The target is a DUF1257 domain-containing protein from the PVC group.

Target sequence: MSHFVTIQTQIRDVAALQDACTELGVGLEQNANARGFLNQQRHGDYVIRLRGPYDIAAKKLTDSDSYELSTDWWDGHVEKEVGKDYGHLLQLYAVHKTMREARKKHLRVTRRQEQDGNIKLILGGS

Starting antibody Fv, with its heavy (H:) and light (L:) chains each numbered sequentially: VH: EVQLVESGGGLVQPGRSLRLSCTASGFTFSKHSMSWVRQAPGKGLEWVAEISPATLGSHTEYAESVKGRFTISRDDSKSIVYLQMNSLRTEDTALYYCTREDVYETSSSKDDYSVMDVWGKGTTVTVSS VL: DIQMTQSPSSVSASVGDRVTITCRASQSISSYLNWYQQKPGKAPKLLIYAASNLQSGVPSRFSGSGSGTDFTLTISSLQPEDFASYFCQQMSGTPLTFGGGTKVEME

Structure prediction before any mutation:
């Protein structure tokens, strides 16, 4: 039987998380329950509402500003959307956080995806 | 063929509103940033607003002269970019161009550069009392 | 804001002349400068991107140079279709800004 698995992440910026979700074409809901196998549910301060049968709950840690993520990895439904160990989601989060910080400094931002899957950001000088 | 077609311009009194539309065709609209650039009669070019695609955070930027009065938006399903212009002033009188932004690679460098490579024919906004 | 100062504001020239237009940025923009051509009643057309790279379909008589704050557009031998206005534009930072333009007109 599958069940929710929880990991700590470096996610601290909900706006950057929202931007990552928007790019993935998925929703971010506040104060909701994430779906799991056999109608299991996990409450999150935020829930990433995926296209498949299961979702991701994000819960803020009491001793830091970062979020932990909980999801049901069964049958690859979540991995297909966000990558192994959230790899694709976390990559997009980091990209959007960097872009948001650059824009606070009024830097022009452009973006290129490299053949190895890495994303290069080009920041204008000012 | 890549095309941008602006519409919605007209003659209006100061303080009124207009919404401009720009219909895009011939390219993958959802992957491009879009801008509005205006040109007052006999004057130079002034950038007005920009909206980015989701891969750039769906970010909007505005010239200081229009901030708080104008709102840029896009509808990727219809390939349309909009400019909602509120509280119009006589100094907003101009020909308004829609532009597509793209990222180019150089022949001598691997760096990427942003350009406005496609322009519409423009739509005229006249604000007169 | 990054101000773009373009000079001259106009130039009278004849077919065959070399025409040089300059653009100065109020702060470094590296090579993030584009040049546009605009004929009367028409939309601007991209000529040169990243200071020195010719857009596809642009004749080789057009060239661009510069980096940092000082940039130049050169037309090596002016042709009848080159009588137009020319604008530089920085894309290094927001707000995006254009130079004031240079009108190249027949002497």
């Amino acid at each position: 039987m599958s069940h929710f698995v929880t990991i700590q992440t470096q996610i601290r910026d909900v706006a950057a998380l929202q931007d990552a979700c928007t790019e993935l074409g998925v929703g971010l809901e506040q104060n909701a329950n994430a779906r799991g196998f056999l109608n299991q549910q996990r409450h999150g301060d935020y829930v990433i509402r995926l296209r498949g049968p299961y979702d991701i709950a994000a819960k803020k840690l009491t001793d830091s500003d970062s979020y932990e993520l909980s999801t049901d990895w069964w049958d690859g439904h979540v991995e297909k959307e966000v990558g192994k160990d959230y790899g694709h989601l976390l990559q997009l989060y980091a990209v959007h956080k960097t872009m948001r910080e650059a824009r606070k400094k009024h830097l022009r931002v452009t973006r290129r995806q490299e053949q190895d899957g890495n994303i290069k950001l080009i920041l204008g000088g000012s | 063929e890549v095309q941008l077609v602006e519409s919605g311009g007209g003659l209006v009194q100061p303080g009124r509103s207009l919404r401009l539309s720009c219909t895009a065709s011939g390219f993958t609209f959802s992957k491009h940033s879009m801008s509005w650039v205006r040109q007052a009669p006999g004057k130079g070019l002034e950038w007005v607003a920009e909206i980015s695609p989701a891969t750039l955070g769906s970010h909007t930027e505005y010239a200081e002269s229009v901030k708080g009065r104008f709102t840029i938006s896009r509808d990727d399903s219809k390939s349309i970019v909009y400019l909602q212009m509120n509280s119009l002033r006589t100094e907003d009188t101009a020909l308004y161009y829609c532009t597509r932004e793209d990222v180019y690679e150089t022949s001598s460098s691997k760096d990427d550069y942003s350009v406005m490579d496609v322009w519409g024919k423009g739509t005229t906004v006249t604000v007169s009392s | 804001d990054i101000q773009m100062t373009q000079s001259p504001s106009s130039v009278s020239a004849s077919v065959g002349d070399r025409v040089t237009i300059t653009c100065r940025a109020s702060q470094s923009i590296s090579s993030y400068l584009n040049w546009y051509q605009q004929k009367p009643g028409k939309a601007p057309k991209l000529l040169i991107y990243a200071a020195s790279n010719l857009q596809s379909g642009v004749p080789s008589r057009f060239s661009g140079s510069g980096s940092g704050t000082d940039f130049t557009l050169t037309i090596s031998s002016l042709q009848p279709e080159d009588f137009a206005s020319y604008f530089c534009q920085q894309m290094s930072g927001t707000p995006l800004t254009f130079g004031g333009g240079t009108k190249v007109e027949m002497e």

All structures and outcomes here are computed predictions, not measurements.

Round 1 changes H:leucine 56 to glutamine, and with this substitution in place, predicted binding is far worse. In CDR-H2, H:Leu56 makes a backbone hydrogen bond to target Arg103, whereas the variant cannot be placed reliably. Glutamine has the same backbone, so that bond alone does not explain the loss.

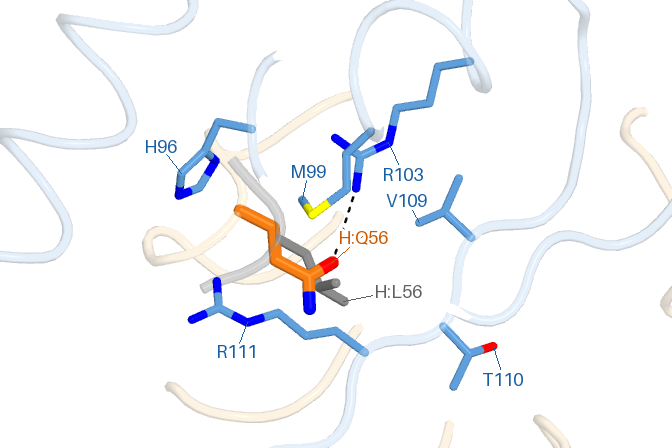
H:leucine 56 to glutamine, with the old side chain gray, the new one orange, and target residues including Arg103 and Thr110 blue. Each close-up shows one of several predicted models, with close polar atoms joined by dashes; the text follows the consensus of the predictions, so the two can differ.

Round 2 changes H:alanine 54 to histidine, which modeling suggests greatly loosens binding. H:Ala54 grazes the target's helical residues Thr22, Glu23 and His96, and no dependable pose emerges with histidine. A polar ring may fit poorly here.

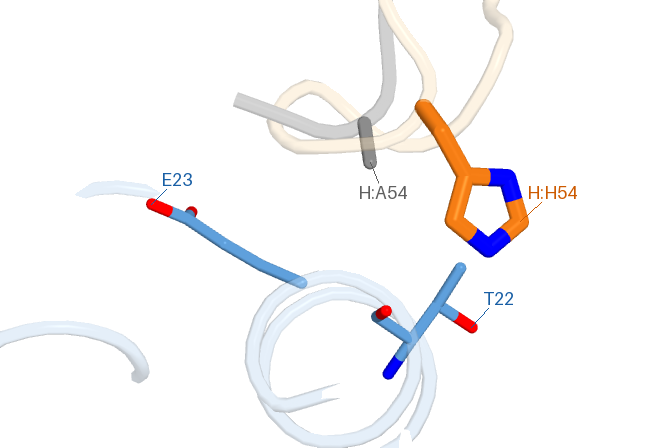
H:alanine 54 to histidine, overlaid on the parent pose beside target Thr22 and Glu23.

Round 3 combines H:leucine 56 to lysine, H:glycine 57 to alanine, H:histidine 59 to valine and H:aspartate 111 to glycine. The prediction is a large setback, with no settled pose. In the parent sequence, H:Leu56 and H:His59 both engage target Arg103, while the other two make only slight contact. Lysine might repel that arginine, but its effect is not isolated.

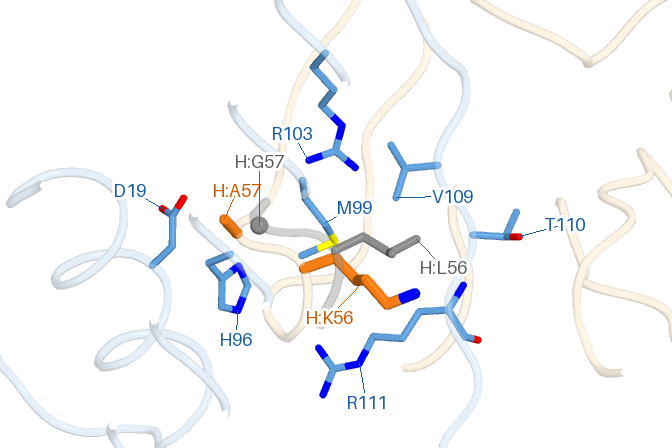
H:leucine 56 to lysine and H:glycine 57 to alanine, overlaid on the parent pose near target Met99 and Arg103.

The round 4 variant, with H:leucine 56 to aspartate, L:glutamine 27 to serine and L:serine 92 to tyrosine, is expected to bind far worse. L:Ser92 in CDR-L3 hydrogen-bonds to the backbone of target Arg108 and Gly125, and L:Gln27 brushes target Ser126. The variant's placement is too uncertain to show what replaces these contacts.

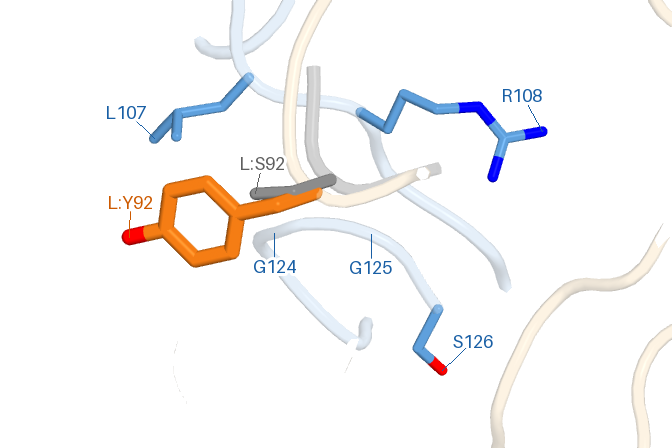
L:serine 92 to tyrosine, near target Arg108, Gly124 and Gly125.

Round 5 changes H:serine 52 to glutamine, H:leucine 56 to isoleucine, H:histidine 59 to glutamine and L:serine 92 to glutamine. Compared with the parent sequence, this binder shows a large loss of predicted affinity. All three heavy-chain positions border target Arg103, so the fit there may be disturbed, though no reliable pose confirms it.

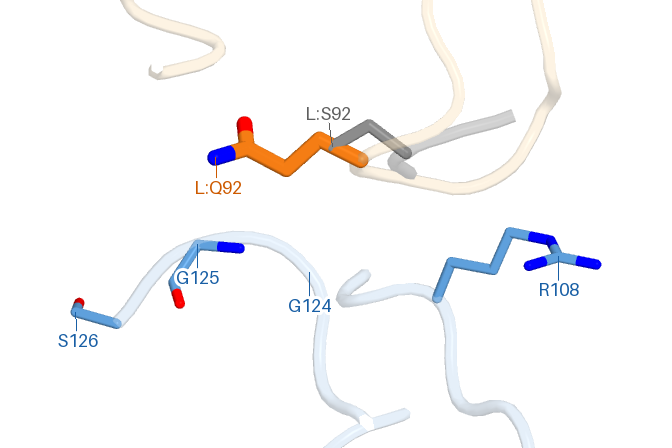
L:serine 92 to glutamine, near target Arg108 and Gly125.

Round 6 brings H:glutamate 50 to histidine, H:glutamate 101 to glutamine, H:serine 114 to aspartate and L:tyrosine 32 to threonine. With these in place, computed binding is far weaker and the pose is unresolved. In the parent, both glutamates form salt bridges with target Arg108, H:Ser114 hydrogen-bonds to it, and L:Tyr32 rests against target Gly124. Removing the arginine's two charge partners is plausibly costly, even with an aspartate added.

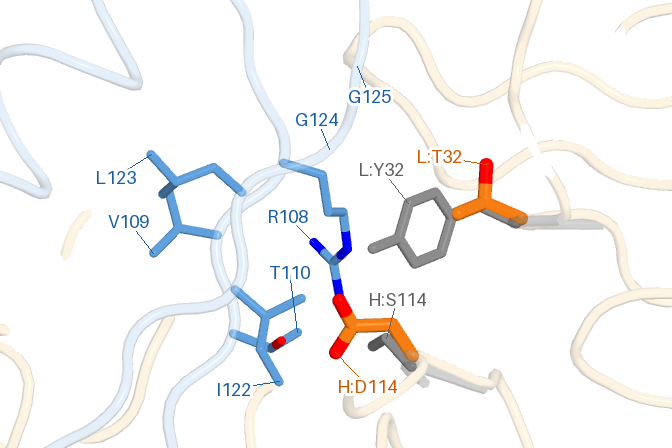
H:serine 114 to aspartate and L:tyrosine 32 to threonine, overlaid on the parent pose near target Arg108 and Gly124.

Round 7 changes H:threonine 55 to phenylalanine, L:asparagine 53 to serine and L:serine 92 to phenylalanine. The modeled complex suggests tighter binding, and this becomes the parent sequence. Like threonine, H:Phe55 lies against target Glu23 and Arg111 and makes a backbone hydrogen bond to the latter. L:Phe92 trades serine's hydrogen bonds for packing against target Gly125, while L:Ser53, like the asparagine, has no steady contact.

Elsewhere, H:Leu56 now packs against target Thr110, and L:Met91 gains a backbone hydrogen bond to target Arg108. The L:Tyr32 packing is lost, as is the backbone bond between L:Thr94 and target His106. Added nonpolar surface may help, but no single substitution can take the credit.

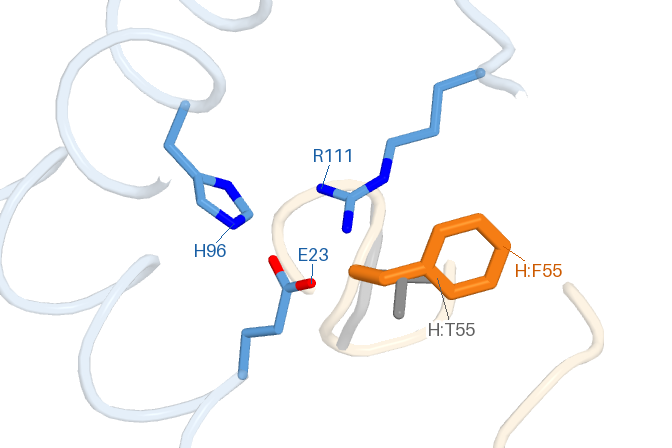
H:threonine 55 to phenylalanine, among target Glu23, His96 and Arg111.

Round 8 combines H:glutamate 50 to glutamine, H:glycine 57 to threonine, H:glutamate 101 to glutamine and L:tyrosine 32 to lysine. The computed result is a major setback, without a trustworthy pose. Glutamine keeps glutamate's shape but lacks the charge that pairs with target Arg108. Threonine could also crowd the spot where H:Gly57 skims the target's helices.

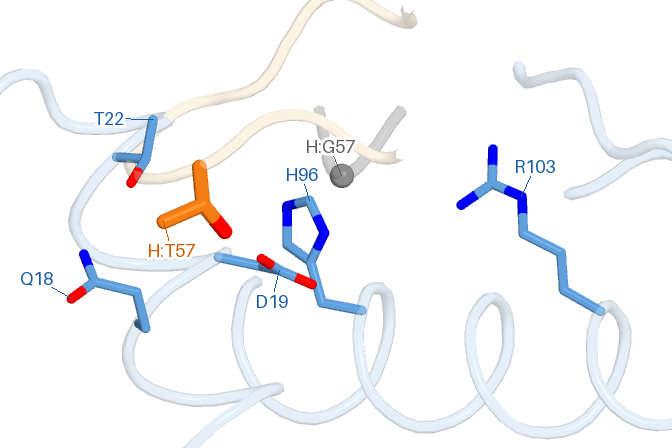
H:glycine 57 to threonine, overlaid on the parent pose near target Asp19, His96 and Arg103.

The round 9 variant, H:phenylalanine 55 to leucine, is predicted to bind far worse. The ring lies against target Glu23 and Arg111, whereas the leucine variant has no clear placement. In this background, the smaller side chain may cover too little of that patch.

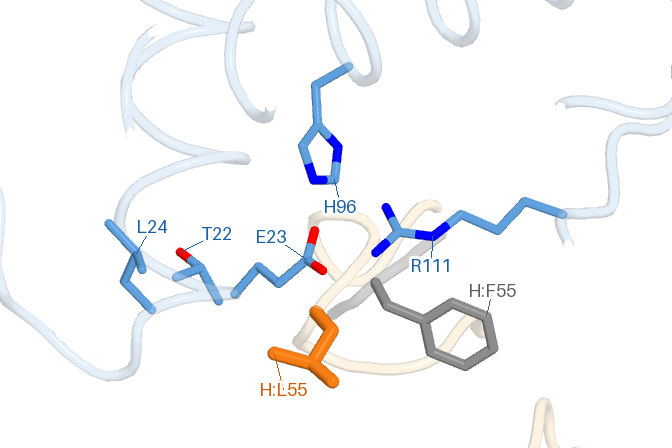
H:phenylalanine 55 to leucine, overlaid on the parent pose near target Glu23 and Arg111.

Round 10 changes H:glycine 57 to lysine, H:glutamate 105 to tyrosine, H:lysine 110 to aspartate and L:glycine 93 to tyrosine. Relative to the parent sequence, modeled affinity falls sharply. The parent's H:Glu105 forms a salt bridge with target Arg112, which H:Lys110 also brushes, and both glycines sit close to the target. Lost charge pairing or added bulk could be responsible, but the new contacts are uncertain.

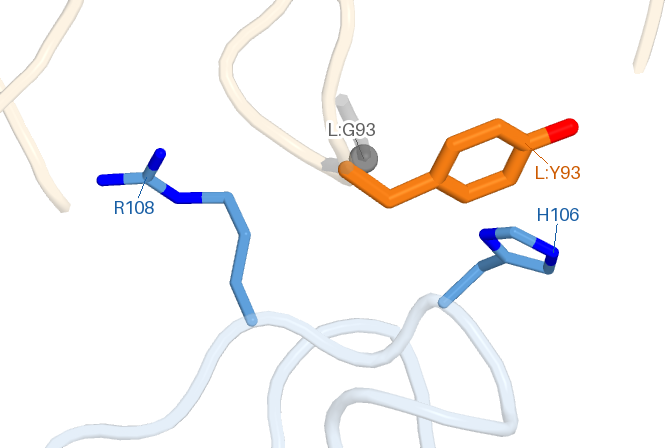
L:glycine 93 to tyrosine, overlaid on the parent pose beside target His106 and Arg108.

Round 11 brings H:alanine 54 to leucine, H:phenylalanine 55 to leucine, H:glutamate 105 to methionine and H:serine 114 to threonine. With these in place, predicted binding improves, and all four are carried forward. H:Leu54 packs against target Thr22, which alanine only grazes, and H:Leu55 keeps phenylalanine's contacts. In CDR-H3, H:Met105 gives up the salt bridge to target Arg112 and H:Thr114 the hydrogen bond to target Arg108, while H:Asp112 gains packing against target Thr110.

Notice that H:Leu55 fares badly alone in round 9. A larger neighbor may make up for the missing ring, although the CDR-H3 substitutions could also contribute.

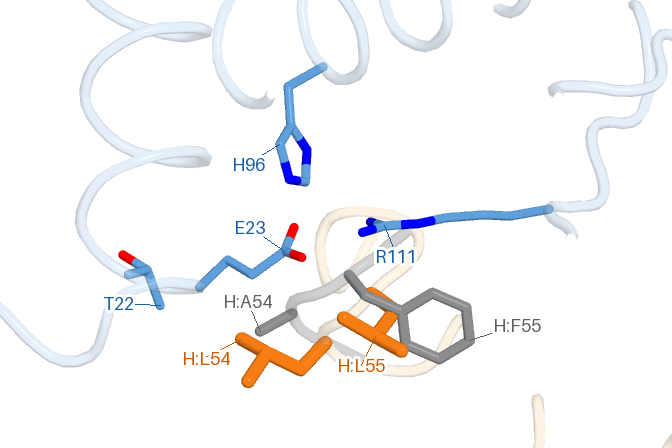
H:phenylalanine 55 to leucine and H:alanine 54 to leucine, near target Thr22, Glu23 and Arg111.

Round 12 changes H:leucine 54 to isoleucine. The modeled complex suggests tighter binding, making this the parent sequence. H:Ile54 keeps the packing against target Thr22 and adds target Glu23. The two side chains are the same size, so branching nearer the backbone probably suits this helix surface better.

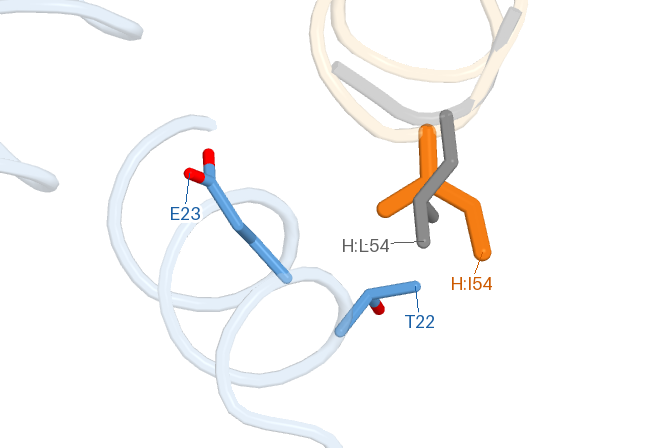
H:leucine 54 to isoleucine, beside target Thr22 and Glu23.

Round 13, H:proline 53 to glycine, is a large predicted setback. Neither residue touches the target steadily, so contacts do not explain it. Proline restricts the backbone and may hold CDR-H2 in a shape that flexible glycine cannot maintain.

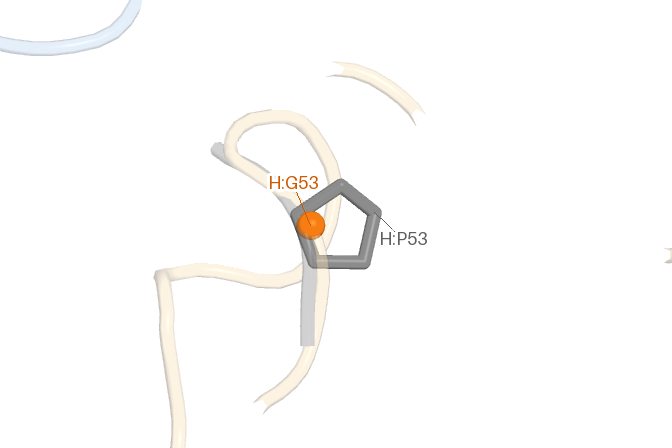
H:proline 53 to glycine, with no target residue close enough to draw.

The round 14 variant, with H:serine 109 to aspartate, H:aspartate 112 to leucine and L:glycine 93 to glutamate, is expected to bind far worse. H:Ser109 and L:Gly93 make only glancing contact, but H:Asp112 pairs with target Arg112, hydrogen-bonds to target Thr110 and lies against target Ile122. Leucine's side chain can supply neither polar interaction, a plausible reason why no convincing pose emerges.

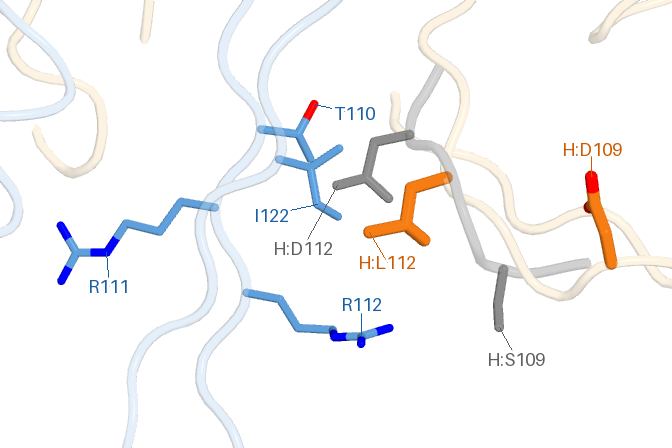
H:aspartate 112 to leucine and H:serine 109 to aspartate, near target Thr110, Arg112 and Ile122.

Round 15 changes H:serine 109 to glycine, L:methionine 91 to glutamate and L:glycine 93 to tryptophan. Compared with the parent sequence, computed affinity drops steeply. L:Met91 makes a backbone hydrogen bond to target Arg108, which L:Gly93 also skims. Tryptophan may crowd this close approach, though the variant's pose is undetermined.

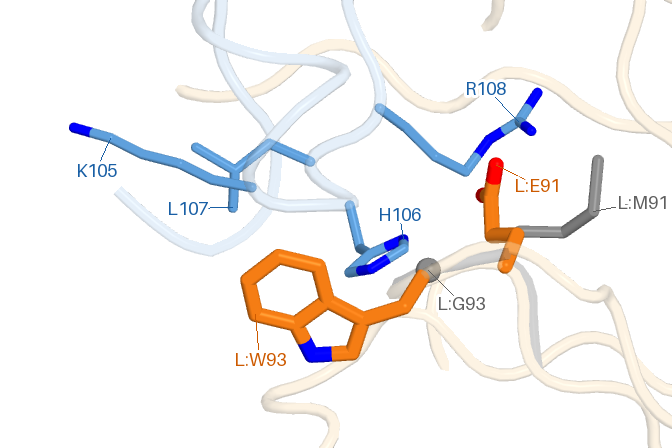
L:glycine 93 to tryptophan and L:methionine 91 to glutamate, overlaid on the parent pose near target His106 and Arg108.

Round 16 brings H:leucine 56 to aspartate, L:phenylalanine 92 to isoleucine and L:glycine 93 to tyrosine. With these in place, predicted binding is far worse, and the pose shifts. H:Asp56 hydrogen-bonds to target Thr110 in place of leucine's packing, and both new light-chain residues meet target Leu107. However, H:Ile54 and H:Leu55 lose their packing against the target helix bearing Thr22 and Glu23, and the new contacts apparently do not compensate.

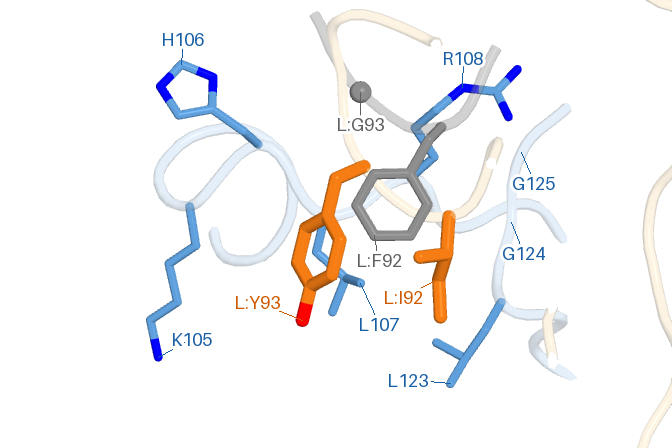
L:phenylalanine 92 to isoleucine and L:glycine 93 to tyrosine, near target Leu107, Arg108, Leu123 and Gly124.

Round 17 changes H:serine 52 to leucine, L:methionine 91 to threonine and L:threonine 94 to leucine. The modeled complex suggests much looser binding, in a different pose. H:Leu52 meets target Lys120 and Ile122 instead of Arg103, L:Leu94 moves to target Arg112 and Gln115, and L:Thr91 lacks the backbone bond to target Arg108. These contacts reflect a repositioned binder, so they say little about each side chain's original site.

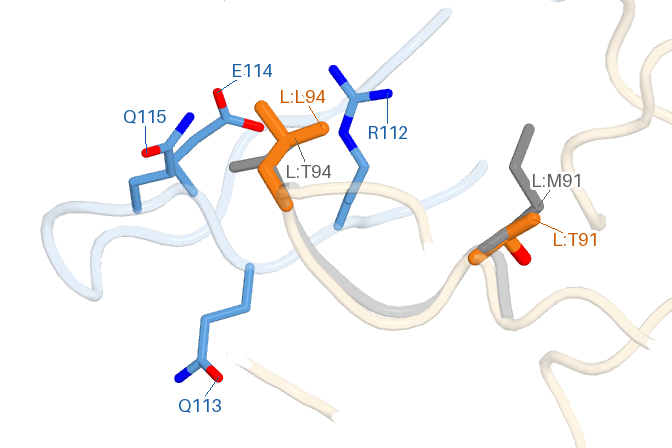
L:threonine 94 to leucine and L:methionine 91 to threonine, with the parent overlaid on the new pose near target Arg112 and Gln115.

The best design overall is that of round 12, predicted to bind far better than the start, with moderate confidence in its interface. It differs from the start by H:Ile54, H:Leu55, H:Met105, H:Thr114, L:Ser53 and L:Phe92.

Its sequence: VH: EVQLVESGGGLVQPGRSLRLSCTASGFTFSKHSMSWVRQAPGKGLEWVAEISPILLGSHTEYAESVKGRFTISRDDSKSIVYLQMNSLRTEDTALYYCTREDVYMTSSSKDDYTVMDVWGKGTTVTVSS VL: DIQMTQSPSSVSASVGDRVTITCRASQSISSYLNWYQQKPGKAPKLLIYAASSLQSGVPSRFSGSGSGTDFTLTISSLQPEDFASYFCQQMFGTPLTFGGGTKVEME

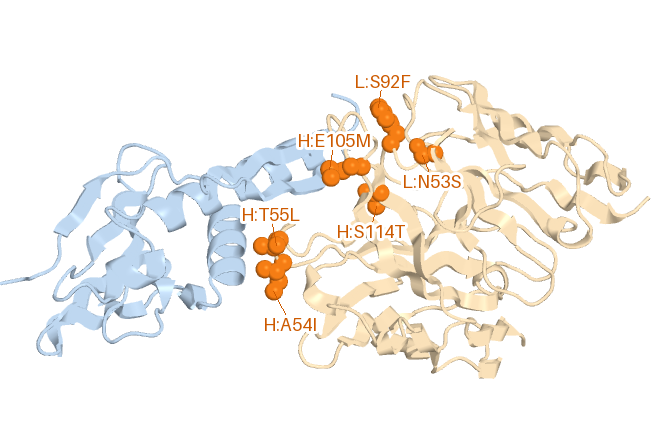
The final complex, with the target pale blue, the binder pale orange and side chains that differ from the start as orange spheres.

For this target, the predictions favor acidic partners for two of its arginines: H:Glu50 and H:Glu101 for Arg108, and H:Asp112 for Arg112. They also favor a nonpolar stretch of CDR-H2, with H:Ile54 against target Thr22 and Glu23, H:Leu55 against target Glu23 and Arg111, and H:Leu56 against target Thr110, all preceded by a rigid H:Pro53. Supporting packing comes from H:His59 at target Arg103, H:Val103 at target Thr110, L:Phe92 at target Gly125 and L:Leu96 at target Arg108.

In the heavy chain, the predictions disfavor glycine at 53, histidine at 54, a polar side chain at 56, and trading phenylalanine for leucine at 55 without accompanying changes. Less firmly, because the evidence comes from combined substitutions, they argue against neutralizing those three acidic residues or enlarging H:Gly57 and L:Gly93.